# Designing a minibinder for a PilZ domain-containing protein

The target is a PilZ domain-containing protein from Gammaproteobacteria.

Target sequence: MSAPHTQFEDTCEITGIDNDVTVTGEILQFREHEFITAMIDRSARVSLRWNDRAHVYVGTFGGVEFESPGPKAITGPKRLGGAR

Starting binder sequence: MSEAARKGERNIRRSDRNVERVLESLERHLAERRRAGRRFGEADRRELEADYTAQVLINLLLMTDPEDRAIVARRVDEAIERARAILRRALAA

This is the structural model for those sequences.
């Protein structure tokens, strides 16, 4: 169960470390600064764990190493600029 | 030939080698399951197909530039069918 006032996008960028190719992962589970479970191309389920030293999530699957900064937060007040 | 074309060719060759490695590991995994005396049924076949399909996909998607994705799609289909053939043989044995 996510925190009530902080929400995150339901996707994140996942980048192959060796060749810098980036794909979009659909987030299945997320706990900030702990882990991400994501689906790539609706077929590959991957897990990434937060690396404190690198400040990114890192995972390995099928012999491929990849990283992600995680989903972007959706926490901005919606209409502060609503003043005319 | 341009540097971008050379990089693309190297990445394609790397992904092909990696896919072969993935398929070989599937064969090895099945042999290990047999030595351990584990039963192999349709649920196992389905689970391994999904797992190794995902490994093929990751090796092709995260190692191939987007402009070469059409080539990747055909190679994914071919590798998946090879994995399926391996699993069908294991199920029939």
């Amino acid at each position: 169960m996510s925190a009530p006032h902080t929400q995150f996008e339901d996707t994140c960028e996942i980048t192959g470390i060796d060749n810098d190719v980036t794909v979009t992962g659909e987030i299945l589970q997320f706990r900030e600064h702990e882990f991400i479970t994501a689906m790539i191309d609706r077929s590959a389920r991957v897990s990434l764990r937060w690396n404190d030293r690198a400040h990114v999530y890192v995972g390995t699957f099928g012999g491929v190493e990849f990283e992600s900064p995680g989903p972007k937060a959706i926490t901005g007040p919606k209409r502060l600029g609503g003043a005319r | 030939m341009s540097e971008a074309a050379r990089k693309g060719e190297r990445n394609i060759r790397r992904s092909d080698r990696n896919v072969e490695r993935v398929l070989e590991s599937l064969e090895r995994h099945l042999a290990e399951r047999r030595r351990a005396g584990r039963r192999f049924g349709e649920a196992d076949r389905r689970e391994l197909e999904a797992d190794y399909t995902a490994q093929v996909l990751i090796n092709l998607l995260l190692m191939t530039d987007p402009e070469d994705r059409a080539i990747v799609a055909r190679r994914v289909d071919e590798a998946i069918e090879r994995a399926r053939a391996i699993l069908r043989r294991a199920l029939a044995a």

All structures and outcomes here come from a prediction model, and no binding was measured.

## Round 1: N11D and N59H

Problem: Binder Asn11 has no steady contact; Asn59 hydrogen-bonds to the target's Gly62 backbone and touches Val64. How do these substitutions fare?

Solution: They are predicted to be very harmful, so the starting design remains the incumbent. No reliable pose emerges to explain why.

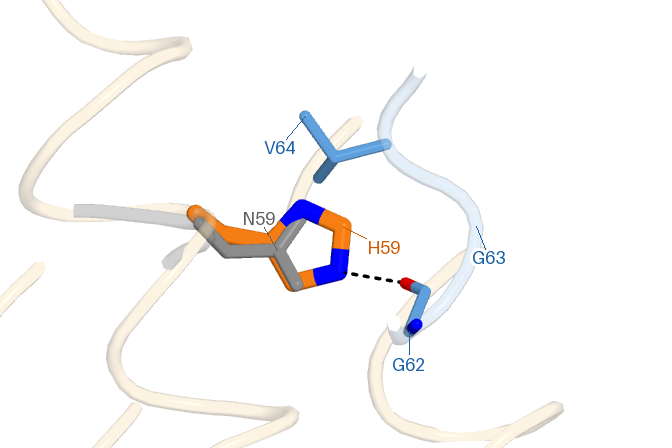
N59H near target Gly62, Gly63 and Val64, with the old side chain gray, the new orange and target residues blue. The close-ups each come from a single predicted structure, whose polar contacts are dashed; the text follows the consensus of the predictions, so the two can differ.

## Round 2: I58V and L62Y

Problem: On binder helix 2, Ile58 contacts target Ile40, Ala44, Val46, Phe61 and Val64. Leu62 meets target Val23, Val64 and Phe66, its backbone bonding to Asn19. Can both change size?

Solution: The variant is far inferior by the score, with no trustworthy pose. Reshaping two hydrophobic anchors together may spoil the fit.

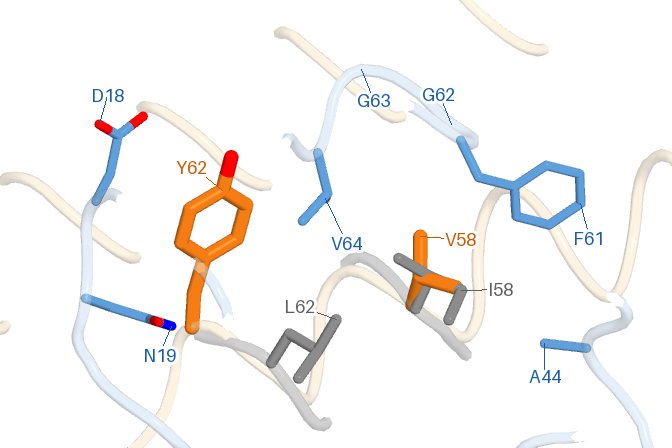
L62Y and I58V near target Asn19, Phe61 and Val64.

## Round 3: D16F and L57R

Problem: Binder Asp16 lacks steady contacts, while Leu57 rests against target Asp41. What happens?

Solution: The design is predicted to bind much more tightly and becomes the incumbent. Neither new residue steadily touches the target, but binder Asn18, Val22 and Ala54 gain contacts with target Gly63, Gly62 and Ser43, respectively. The benefit may be indirect, through repositioned helices.

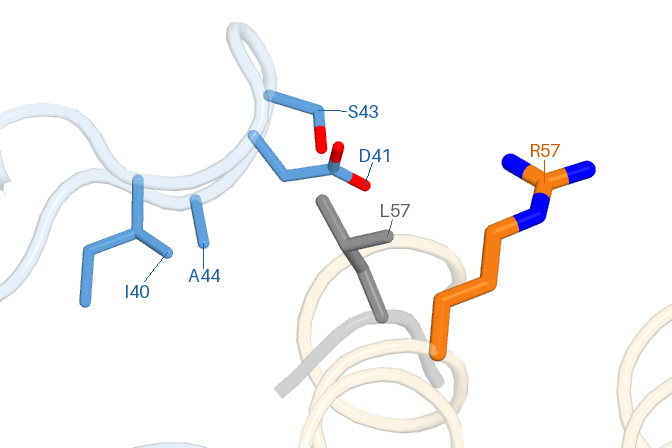
L57R near target Ile40, Asp41, Ser43 and Ala44.

## Round 4: N11D and V19F

Problem: On binder helix 1, Asn11 grazes target Asp18 and Asn19; Val19 has no steady partner. Do these substitutions matter?

Solution: They are predicted to be harmless but no help, and are dropped. Both remain peripheral, although binder Leu62 loses its backbone bond to target Asn19.

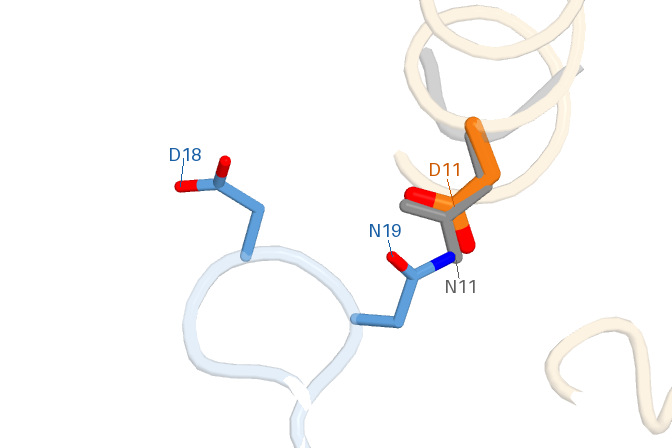
N11D beside target Asp18 and Asn19.

## Round 5: N11D and N59H

Problem: Binder Asn11 brushes target Asp18 and Asn19, and Asn59 bonds to the target's Gly62 backbone. How does this pair fare on the present incumbent?

Solution: It is superior by the score and is kept. Binder His59 preserves the bond, Asp11 grazes target Asn19, and binder Lys7 gains a hydrogen bond to that residue's backbone. The contrast with round 1 suggests the pair depends on round 3's substitutions.

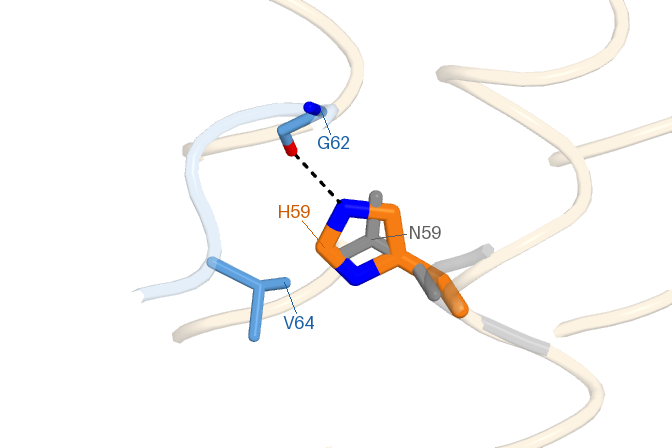
N59H beside target Gly62 and Val64.

## Round 6: I12R and V76I

Problem: Neither binder Ile12 nor Val76, on helix 3, steadily contacts the target. What follows from replacing them?

Solution: Predicted binding is essentially unchanged, and the incumbent stays. Both replacements also lack steady contacts, which probably explains the tolerance.

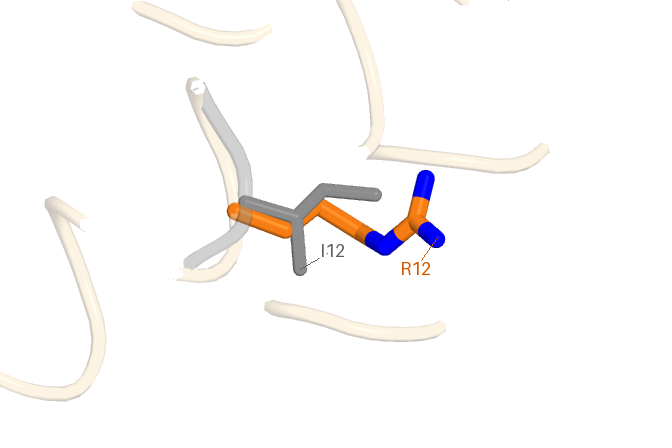
I12R, with no target residue close enough to draw.

## Round 7: D11G and D51P

Problem: Binder Asp11 and Asp51 only skim target Asn19 and Phe61, respectively. Are they freely replaceable?

Solution: The pair is predicted to be very harmful, and the pose becomes uncertain. Glycine and proline both tend to destabilize helices, a plausible cause.

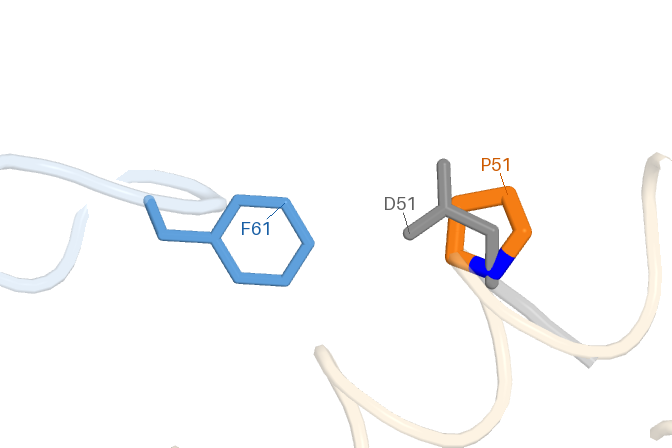
D51P near target Phe61.

## Round 8: Q55R and I58V

Problem: Binder Gln55 lies against target Phe61 and Gly62, and Ile58 against target Ile40, Phe61 and Phe66. What is the effect?

Solution: The variant ties by the score and is set aside. Binder Arg55 keeps both contacts, while the shorter Val58 loses only target Ile40. Retained aromatic packing may suffice here.

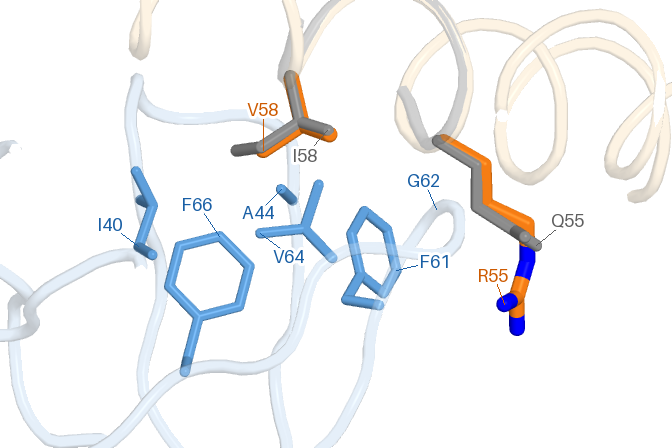
I58V and Q55R near target Ile40, Phe61, Gly62 and Phe66.

## Round 9: N18D and L62Y

Problem: Binder Asn18 hydrogen-bonds to the target's Gly63 backbone; Leu62 nestles against target Val21, Val64 and Phe66. How does predicted binding respond?

Solution: The design is predicted to bind more weakly. Binder Tyr62 reaches more residues and bonds to the target's Ile14 backbone, but binder Asp18, lacking an amide donor, loses its bond. Binder Lys7 also releases target Asn19. These losses may outweigh the gains.

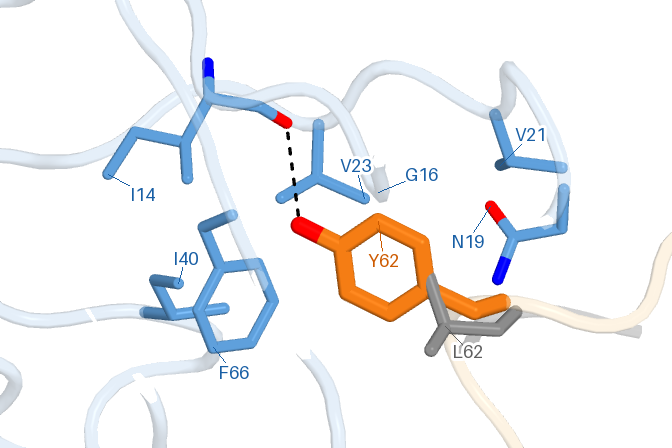
L62Y near target Ile14, Val21, Val23 and Phe66.

## Round 10: D11R and N18D

Problem: Binder Asp11 grazes target Asn19, and Asn18 bonds to target Gly63. What do these charge changes do?

Solution: The result is far inferior by the score. Both new residues barely reach the target, and binder Lys7 loses its bond. Aspartate at binder position 18 again forfeits the Gly63 bond, a possible shared cause.

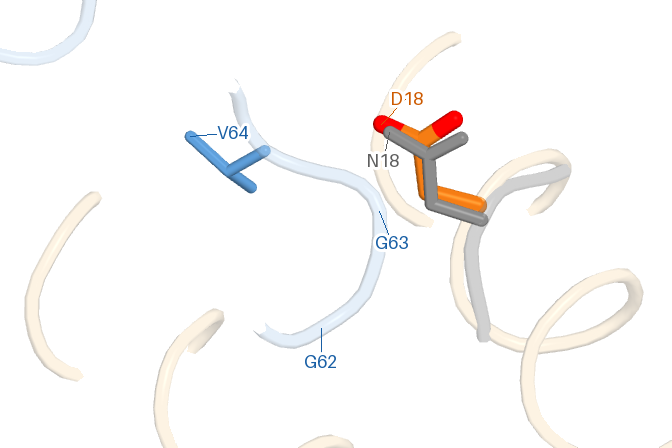
N18D near target Gly62, Gly63 and Val64.

## Round 11: L61I and L62R

Problem: Binder Leu61 touches target Asp41, while Leu62 contacts target Val21, Val64 and Phe66. How does this pair perform?

Solution: Much weaker binding is predicted. Binder Ile61 keeps its contact, and Arg62 forms a salt bridge with target Asp18 but leaves Val21. Placing a charge against hydrophobic residues may cost more than the bridge repays.

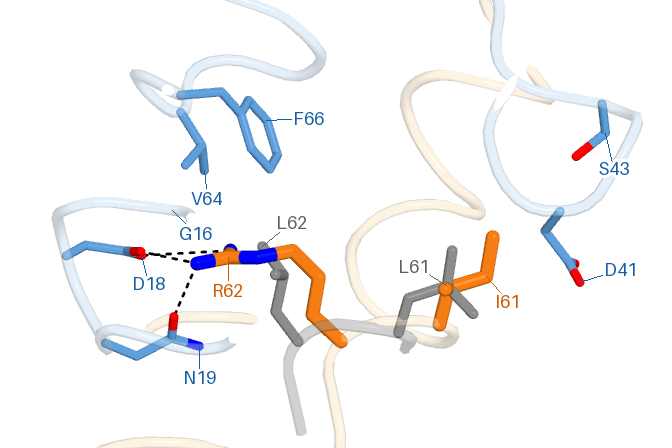
L62R and L61I near target Asp18, Asp41, Val64 and Phe66.

## Round 12: K7H and R14H

Problem: Binder Lys7 bonds to the target's Asn19 backbone, and Arg14 forms a salt bridge with target Asp18. Can histidines substitute?

Solution: They are predicted to be very harmful. Neither holds a steady contact, probably because histidine is shorter and mostly uncharged.

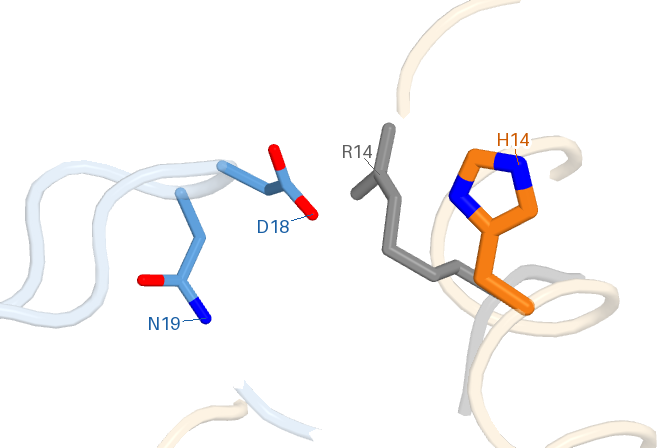
R14H near target Asp18 and Asn19.

## Round 13: D11H and L61R

Problem: Binder Asp11 brushes target Asn19, and Leu61 leans on target Asp41. What changes?

Solution: The score hardly moves, so the incumbent stands. Binder His11 contacts target Asn19 and Arg61 forms a salt bridge with target Asp41, but binder Lys7 loses its bond. These effects may cancel.

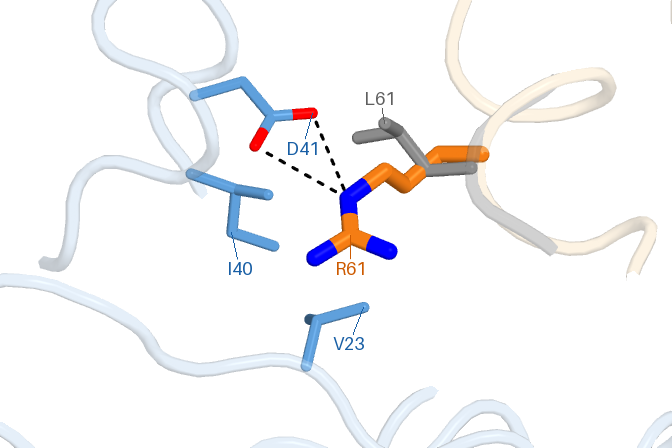
L61R near target Val23, Ile40 and Asp41.

## Round 14: K7Y and V22M

Problem: Binder Lys7 bonds to target Asn19, and Val22 covers target Gly62. How do larger side chains fare?

Solution: The variant is predicted to bind far more weakly. Binder Met22 retains its contact, but Tyr7 has none that persists. The lost bond may contribute, though round 13 tolerates its loss.

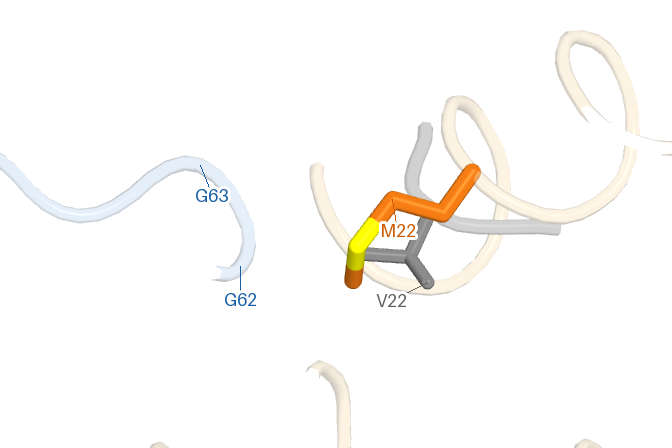
V22M near target Gly62 and Gly63.

## Round 15: D51E and I58F

Problem: Binder Asp51 skims target Phe61; Ile58 sits against target Ile40, Phe61 and Phe66. What does enlarging both do?

Solution: By the score, the design is far inferior. Binder Glu51 lacks steady contact and Phe58 keeps the same partners, while Ala54 loses target Ser43 and Ala44. The ring may push helix 2 outward.

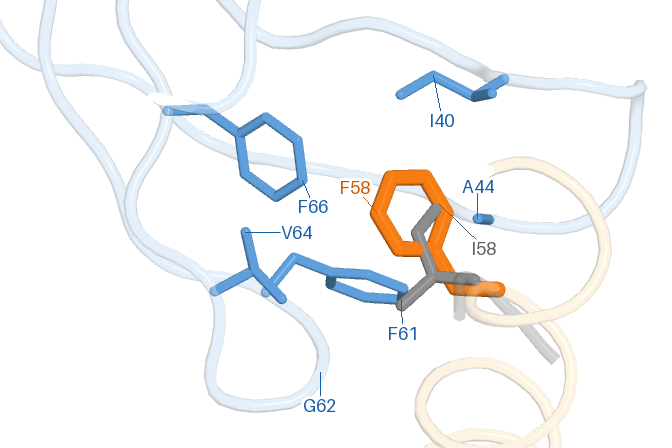
I58F near target Ile40, Phe61 and Phe66.

## Round 16: R14M and A54R

Problem: Binder Arg14 pairs with target Asp18, and Ala54 fits against target Ser43, Ala44 and Phe61. What is the outcome?

Solution: These substitutions are predicted to be very harmful. Binder Met14 cannot form the salt bridge, and Arg54 retains only target Ser43, probably being too bulky. Either could be responsible.

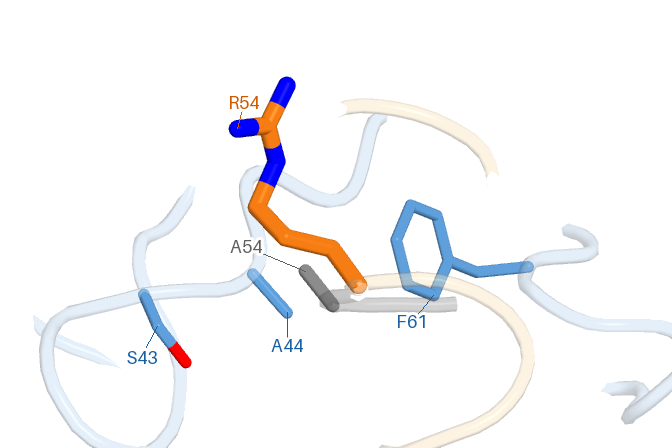
A54R near target Ser43, Ala44 and Phe61.

## Round 17: V19F and V22I

Problem: Binder Val19 has no steady contact, while Val22 touches target Gly62. How do these hydrophobic replacements compare?

Solution: The design is predicted to bind more tightly and becomes the incumbent. Binder Phe19 still lacks a steady partner, Ile22 keeps target Gly62, and His59 gains target Val64. Since V19F brings no gain in round 4, isoleucine may be the contributor, but the backgrounds differ.

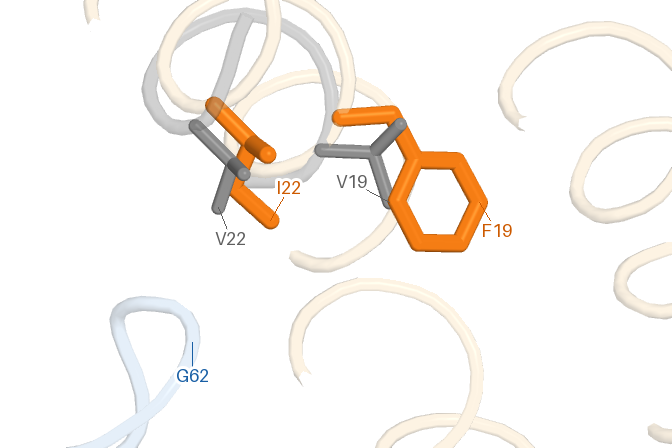
V22I and V19F, with target Gly62.

## What this target wants

The best design, from round 17, carries N11D, D16F, V19F, V22I, L57R and N59H. It has a confidently modelled interface and is far superior to the start by the score.

Final sequence: MSEAARKGERDIRRSFRNFERILESLERHLAERRRAGRRFGEADRRELEADYTAQVRIHLLLMTDPEDRAIVARRVDEAIERARAILRRALAA

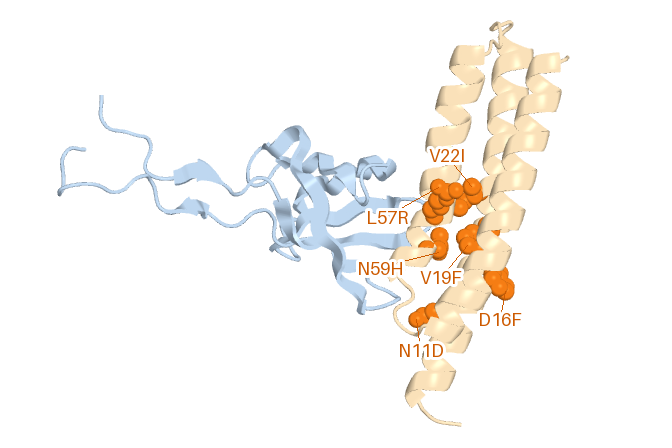
The final complex, with the target pale blue, the binder pale orange and substituted side chains as orange spheres.

Substitutions came in pairs, so individual preferences are inferences. On binder helix 2, the predictions favor small Ala54 against target Ser43, Ala44 and Phe61, aliphatic Ile58 against target Ile40, Phe61 and Phe66, and Leu62 against target Val21 and Val64. Binder His59 bonds to the target's Gly62 backbone, while positions 55 and 61 appear to tolerate arginine.

On helix 1, they favor long, positive Lys7 and Arg14 facing target Asn19 and Asp18, neutral Asn18 beside target Gly63, and branched Ile22 over target Gly62. Binder Phe16 and Arg57 accompany the largest predicted gain without steady contacts of their own.

The predictions argue against extra bulk at binder positions 54 and 58, tyrosine or arginine at 62, aspartate at 18, replacing the charges at 7 and 14, and introducing helix-breaking residues.